How does a binder grip a helix whose exposed leucines lie among amide and acidic side chains, next to loops bearing proline and aspartate? It has to cover the hydrocarbon while leaving the polar groups either water or a partner. That is the problem at this site on glutaminase (glsA) from Synechocystis sp., and our binder is a nanobody.

Target sequence: MGIGVNSDPKVVHHQSIPKPNAMAIANYRAITTKQWQTWVEAARLQALNGKLPQYIPQLSLVDPGNFALDIGDQNGIIYEAGDTDLTFSLMSVVKPFLWLYILHHRGWQWAEQKVGDRPSHLPFNSVEQLEQDGGYPRNTMVNSGAICLAGHIPGATIEQRCENFLTWLNHTAQCQLWLDQELLASVHSLPNPRNLAIAHLLAAKGYVEDATLALETYNQLCCLSGCLKDLFKLGLMLQCPQPPLQPDTTARVKATMAKAGLYEMSEAFFRRTGFICKSGVSGLILACLPAPSPTIFACYSPPLNEEGNPVAPLALLEFLAEFTSRN

Starting nanobody: EVQLVESGGGLVQPGGSLRLSCAASGFTFSSYGMAWYRQAPGKGRELVAGIYSGGSTSYADSVKGRFTISRDNAKNTLYLQMNSLRPEDTAVYYCATSTWRGDTYTLYWGQGTLVTVSS

In silico complex, binder last:
């Protein structure tokens, strides 16, 4: 919401998250097990038409039928399906938590000098968007913003920078994430000229000190891995921050996710559903759902659509949105 | 009209083999992934095997190494080769797909074929 003070300048508590158009109050605990099973079955059938990413060899080799789902709140799991012991990398799902880390440790006034908070008009990995903006990244959900922030994690080495972030995240969210060295080797096995160009442009424009340090730290953060329980706890941290995390900090992260967390469909999807999402190319969607109790949706299914969003998790969110609007 | 018609079910002894077929019509078969599901009496329907539109496959843990999903795009037919059958494999087997029409995926299920594994 905004902040209103007087008639000329209006100061109300600022709304950092765009409002959805029309939204029903959901009672996810009222959804029956049979209804959940029907939706999961339908979503997984839709996923048969998705594809694994080919540009990271380790991700192209996973079992496309892998599936895990948790939906719940601070009082526990509402519904669970699939194999919750499966492990996966965060990939782009790490970006909200990198933004949270930087906001928490550096503050918003410092951070806004390094990255913006606006949607990108070009693809998430666009060098052209970054060039048009003079090296100032549009937001932290695109590669330019995430690489920029990775370049500002403290540490004497790339490994120490990754360890500093990982240790903080595990402690703060009560997770057991780890750096997957085999996945990191797979990421290194293919050239990524767009990310390399982004890192060099950021350094040339003074947004990072060292292009190689920024890019390699970013690559390591994308290879942080866990299981569904870890993903759910990450969502719970965003929805139910505990001291020393400030609620305003997690609200800023969620506002960016609403604008940019699902590539080009982000704002329209949030406006229609009220769901605040981040997808990752390993097959993840983490979502904050509107409800009387802060609710988390965490889902893993590897097959992706053409935009790079996981097919089955997105289908499940569409079913939930449709169900809540009717009831 | 999309139609899926399963065949090849029957009674077989433990350790035996069966091959299920699913004749598909009414859609561009080669463009869509396909799956086999099964439902044992008193149980929910479960995914057995999937073949994805890109050609990759997946299997339930309970059938890995014993079952093989395959397709013949020239014949618009999906197959499930079932070897080393166990009494626990007794179920009605369904083939299924999801096709895109406009902005909507639509689910299609066959009528099922019964597999009984018993001495």
């Amino acid at each position: 919401m905004g902040i209103g003070v007087n008639s000329d300048p209006k100061v109300v508590h600022h709304q950092s998250i765009p409002k959805p158009n029309a939204m029903a109050i959901a009672n996810y605990r009222a959804i029956t097990t049979k209804q959940w099973q029907t939706w999961v079955e339908a979503a997984r059938l839709q996923a048969l038409n998705g594809k694994l990413p080919q540009y990271i060899p380790q991700l192209s080799l996973v079992d496309p039928g892998n599936f895990a789902l948790d939906i719940g709140d601070q009082n526990g799991i509402i519904y669970e399906a699939g194999d919750t012991d499966l492990t996966f990398s965060l990939m782009s799902v790490v970006k909200p938590f990198l933004w949270l880390y930087i906001l928490h440790h550096r503050g918003w006034q410092w951070a806004e000098q390094k990255v913006g908070d606006r949607p990108s008009h070009l693809p998430f990995n666009s060098v052209e968007q970054l060039e048009q903006d003079g090296g100032y990244p549009r937001n932290t959900m695109v590669n330019s913003g995430a690489i920029c922030l990775a370049g500002h994690i403290p540490g004497a080495t790339i490994e120490q920078r990754c360890e500093n972030f990982l240790t903080w995240l595990n402690h703060t969210a009560q997770c057991q994430l780890w750096l997957d060295q085999e996945l990191l080797a797979s990421v290194h096995s293919l050239p990524n000229p767009r990310n390399l160009a982004i890192a060099h442009l950021l350094a040339a424009k003074g947004y990072v000190e060292d292009a190689t340090l920024a890019l390699e730290t970013y690559n390591q953060l994308c290879c942080l891995s866990g299981c569904l329980k870890d993903l759910f706890k990450l969502g719970l941290m965003l929805q139910c921050p505990q001291p020393p995390l400030q609620p305003d900090t997690t609200a800023r992260v969620k506002a960016t996710m609403a604008k940019a967390g699902l590539y080009e469909m982000s704002e329209a999807f949030f406006r229609r559903t009220g769901f605040i999402c981040k997808s990752g190319v390993s097959g993840l969607i983490l979502a904050c759902l509107p409800a009387p109790s802060p609710t988390i949706f965490a889902c893993y299914s590897p097959p992706l659509n053409e935009e790079g969003n996981p097919v089955a998790p997105l289908a499940l969110l569409e079913f939930l949105a449709e169900f809540t609007s009717r009831n | 009209e999309v139609q899926l018609v399963e065949s090849g079910g029957g009674l077989v002894q433990p350790g035996g083999s069966l091959r299920l077929s699913c004749a598909a019509s009414g859609f561009t078969f080669s463009s869509y992934g396909m799956a086999w599901y099964r439902q044992a009496p008193g149980k929910g329907r479960e995914l057995v095997a999937g073949i994805y539109s890109g050609g990759s496959t997946s299997y339930a843990d309970s059938v890995k190494g014993r079952f093989t999903i395959s397709r013949d795009n020239a014949k618009n037919t999906l197959y499930l080769q079932m070897n080393s059958l166990r009494p626990e494999d007794t179920a009605v087997y369904y083939c299924a797909t999801s096709t895109w029409r406009g902005d909507t995926y639509t689910l299609y299920w066959g009528q099922g074929t019964l597999v009984t594994v018993s001495s």

Every complex here is a model and every binding outcome a prediction, with nothing measured. Numbering runs sequentially along each chain, without an antibody scheme.

At the start, the nanobody's Tyr37, Ala96, Ser98, Leu107 and Trp109 surround target Leu45, while its Tyr52 spans target Leu48 and Pro64. This design is our first running best.

Do M34F in CDR1 and L107M in CDR3 leave binding intact?

Result: No, they are predicted to impair it, and both are dropped. Binder position 34 only grazes target Leu48 with either side chain, and Met107 meets target Ala42 and Leu45 as leucine does. Binder Ser98 gains hydrogen bonds, but contacts with target Leu48 and Pro64 disappear, as does the salt bridge from binder Lys64 to target Asp63. Neither replacement can be blamed individually.

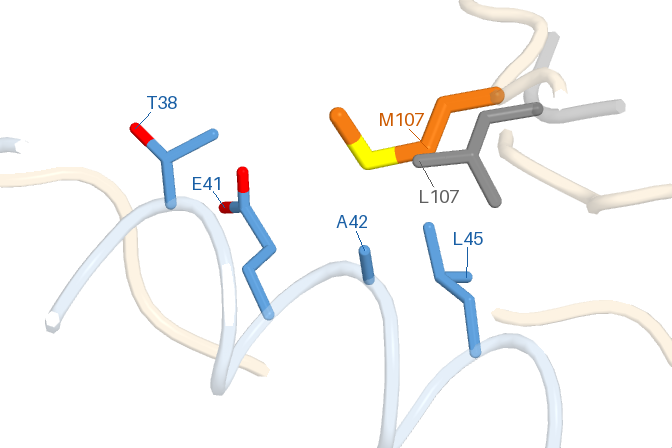
L107M is shown with the old side chain gray, the new one orange, and target Thr38, Glu41, Ala42 and Leu45 blue. These views use one predicted model apiece and draw its polar contacts as dashes; the text counts only contacts that most of the models share.

Does binding get worse or better with T104E in CDR3?

Result: Most likely neither, the prediction says, so the running best stands. Neither side chain holds a contact with the target. The Lys64 salt bridge vanishes here too, suggesting that its loss alone cannot explain the previous step.

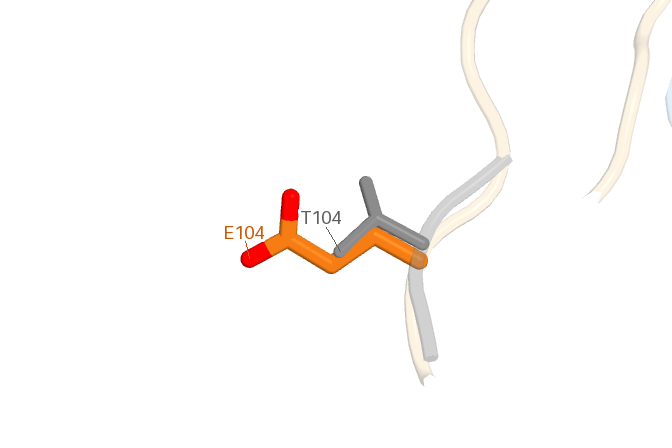
T104E is shown with no target residue close enough to draw.

Do G50A in CDR2 and Y105W in CDR3 do anything to binding at all?

Result: Yes, they strengthen predicted binding, and both enter the running best. Ala50, like glycine, scarcely reaches target Leu48. Trp105 lies against the same target residues as tyrosine, Gln46 and Asn49. Its broader ring may cover those amides better, but this step does not separate the two replacements.

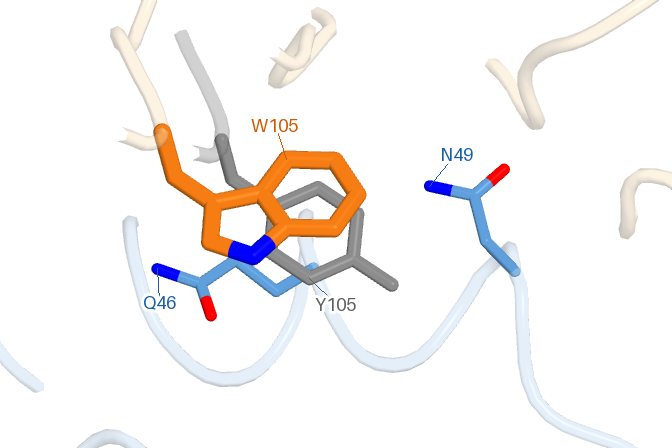
Y105W is shown beside target Gln46 and Asn49.

How would you summarise the effect of S31L in CDR1 with Y52F and S56M in CDR2?

Result: Essentially unaltered binding is predicted, so none is kept. Leu31 stays marginal to target Asn49. Phe52 preserves the ring's contacts but, lacking the hydroxyl, loses hydrogen bonds to the backbone of target Pro64 and Gly65. Met56 reaches target Leu52 and Pro64, where serine only brushes the proline. These gains, with new hydrogen bonds from binder Ser58, may offset the loss.

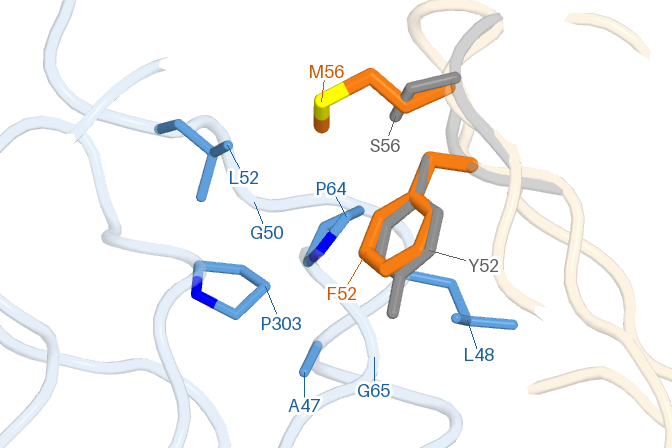
Y52F and S56M are shown among target residues including Leu48, Leu52, Pro64 and Gly65.

Is binding enhanced by S53F and Y59R in CDR2 together with S98L, W105N and L107Y in CDR3?

Result: No, predicted binding is greatly diminished, and all are discarded. Phe53 adds contacts with target Asn49 and Lys51, Tyr107 adds hydrogen bonds to the helix, and Arg59 hardly reaches target Asp63. However, Asn105 gives up the ring's cover of target Gln46 and Asn49, and binder positions 96 and 98 both lose target Leu45. Disturbing this fit along the helix plausibly outweighs the additions, though no single cause is isolated.

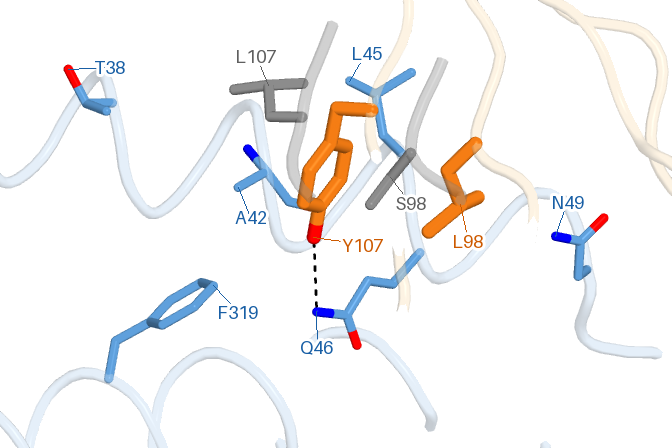
L107Y and S98L are shown with target residues including Ala42, Leu45, Gln46 and Asn49.

How does a CDR3 carrying W100R, R101T, D103S, T104E and L107Q compare with the running best?

Result: It comes out slightly ahead in predicted affinity, and the whole set is carried forward. The first four positions have no lasting target contact before or after. Gln107 keeps target Leu45 but loses Ala42, while binder Trp105 gains a hydrogen bond to target Gln46. That bond may help, but the contacts single out no replacement.

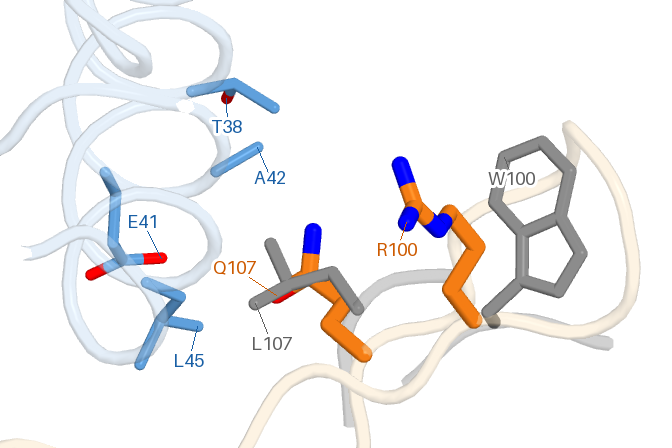
L107Q and W100R are shown with target Thr38, Glu41, Ala42 and Leu45.

Does binding survive A35S in CDR1 with A50Q and G54S in CDR2?

Result: Yes, it is predicted to be essentially untouched, and the running best stays. The longer Gln50 settles against target Leu48 as position 35 loosens its hold on that leucine, possibly an even trade. Position 54 remains out of contact. In the shifted pose, new contacts near the target's amino terminus accompany lost ones along the helix.

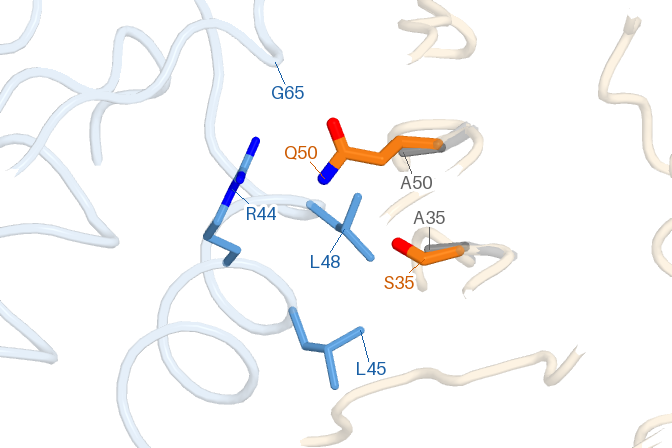
A50Q and A35S are shown near target Arg44, Leu45, Leu48 and Gly65, with the old binder laid onto the new pose.

Would you expect worse or better binding from A35T with A50Q?

Result: Most likely neither, by the prediction, so neither is retained. Threonine has a methyl group that serine lacks, yet it too only skims target Leu45 and Leu48. Gln50 again takes over contact with Leu48, and binder Tyr37 again loses target Leu45.

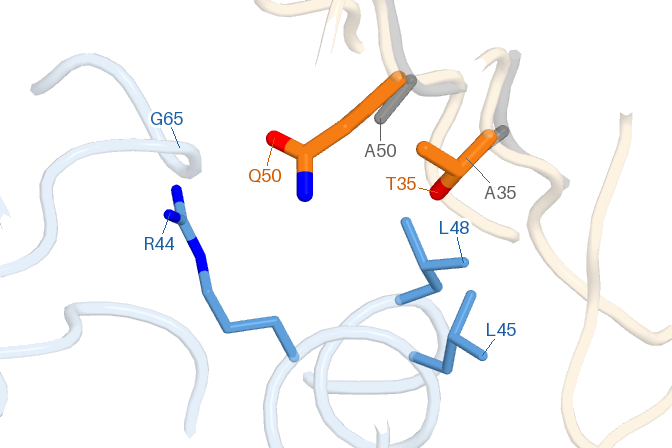
A50Q and A35T are shown near target Arg44, Leu45, Leu48 and Gly65.

Do A35S and A50Q make any difference when joined by R100Y in CDR3?

Result: Not really; the set is computed to be neutral and is left behind. The exchange at target Leu48 recurs. Tyr100, like arginine and tryptophan before it, finds no stable partner on the target, which may explain the tolerance there.

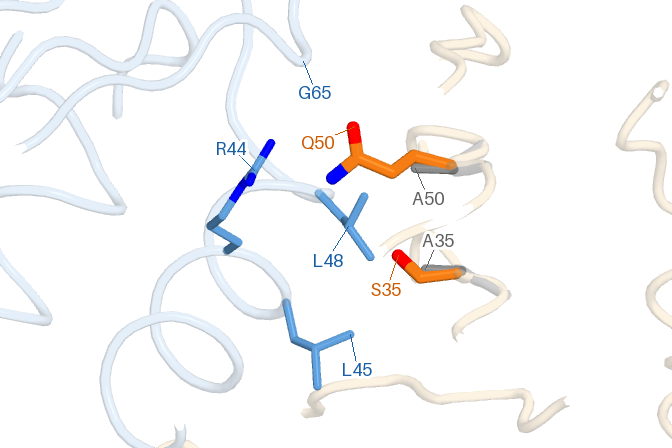
A50Q and A35S are shown by target Arg44, Leu45, Leu48 and Gly65, with the old binder superimposed on the new pose.

What, in brief, is the consequence of A35S and A50Q with Q107H?

Result: Predicted binding is about unaltered, and the running best holds. Positions 35 and 50 behave as before. His107 rests against target Ala42 and Gln46 instead of Leu45, apparently exchanging one patch of helix for another without net benefit.

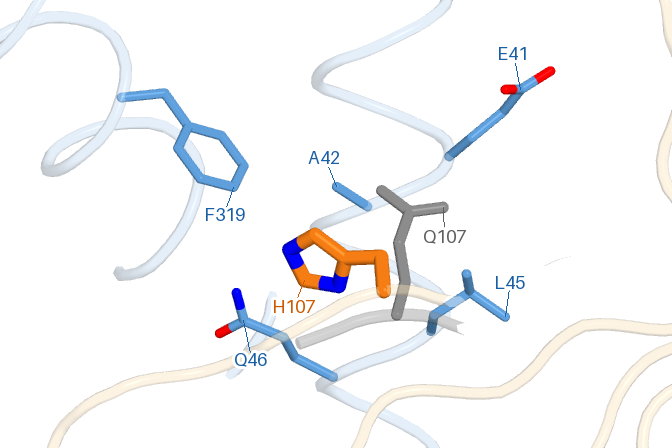
Q107H is shown with target Glu41, Ala42, Leu45, Gln46 and Phe319.

Is binding enhanced by A35S and A50Q with S103K in CDR3?

Result: No, it is modelled as essentially unchanged, and nothing is adopted. Contact with target Leu48 again passes from binder position 35 to 50. Lys103 engages the target no more than serine does, so its charge has no evident partner there.

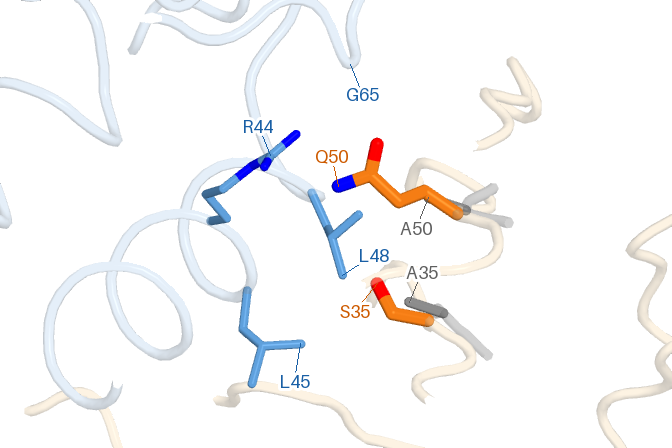
A50Q and A35S are shown alongside target Arg44, Leu45, Leu48 and Gly65.

How does the combination of A50E, D61K, S103D and E104T fare against the running best?

Result: It slightly outperforms it in predicted affinity and becomes the running best. Glu50 leans on target Leu48, presumably through its methylene groups. In the framework, Lys61 forms a salt bridge with target Asp83, which the former aspartate would tend to repel, although binder Lys64 loses its own bridge. Positions 103 and 104 regain their starting residues, still out of contact. The new charge pairing is a plausible contributor, but it is not tested alone.

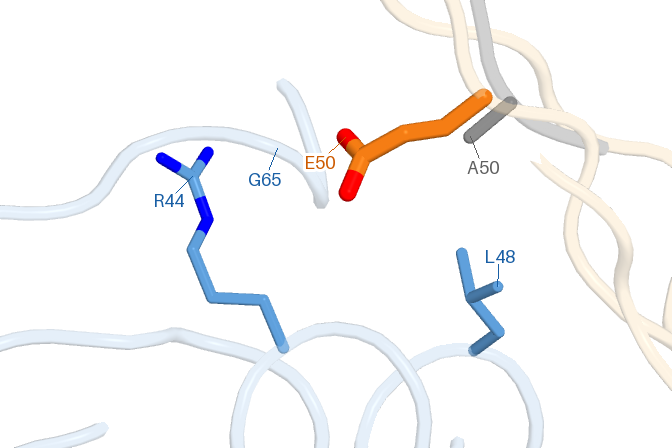
A50E is shown with target Arg44, Leu48 and Gly65.

Do G54S and D103S leave binding intact?

Result: Yes, predicted binding is essentially untouched, and we keep the running best. Neither loop position engages the target before or after, and no contact changes elsewhere.

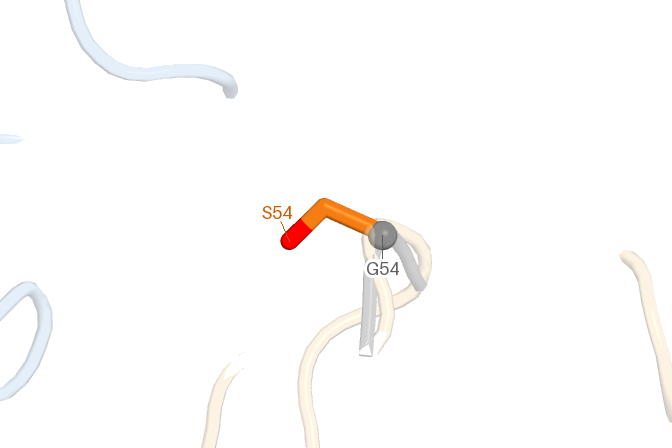
G54S is shown with no target residue near enough to draw.

Does E50Q alone make binding worse or better?

Result: Most likely neither, according to the prediction, so Glu50 stays. Both side chains lie against target Leu48, and binder Gln107 regains target Leu45. Because this step removes the charge while preserving the length, it suggests that the charge at position 50 matters little.

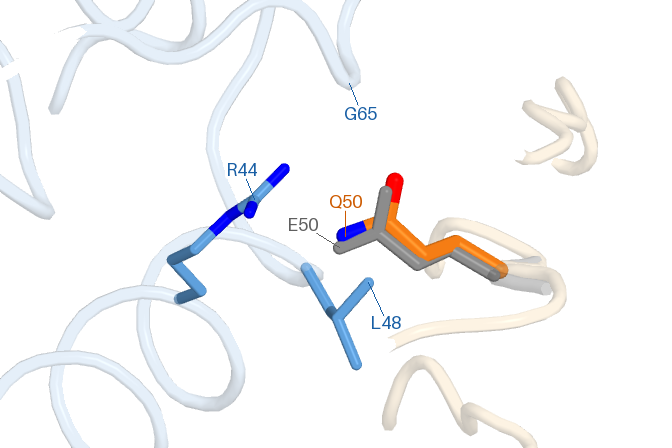
E50Q is shown with target Arg44, Leu48 and Gly65.

The best design overall carries G50E, D61K, W100R, R101T, Y105W and L107Q. It is predicted to bind far better than the start, and its interface is modelled with confidence.

Final nanobody: EVQLVESGGGLVQPGGSLRLSCAASGFTFSSYGMAWYRQAPGKGRELVAEIYSGGSTSYAKSVKGRFTISRDNAKNTLYLQMNSLRPEDTAVYYCATSTRTGDTWTQYWGQGTLVTVSS

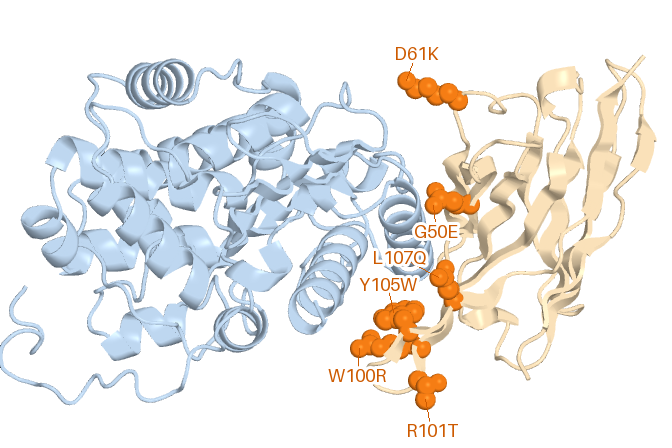
The whole final complex is shown with the target pale blue, the binder pale orange, and side chains that differ from the start as orange spheres.

So what does this target want? The predictions favor aromatic cover along its helix: binder Trp105 over target Gln46 and Asn49, and binder Trp109 with small Ala96 and Ser98 around target Leu45. Binder position 52 supplies a ring between target Leu48 and Pro64, while the backbones of binder Gly33 and Ser53 hydrogen-bond to the helix's end. Positive side chains suit the acidic rim, with binder Arg45 meeting target Glu41 and binder Lys61 meeting target Asp83. Glutamate and glutamine serve about equally at binder position 50, and replacements at the noncontacting positions 54, 100, 103 and 104 show no clear benefit of their own. What the predictions most disfavor is a combination that removes the ring at 105 while loading bulk into nearby positions such as 98 and 107.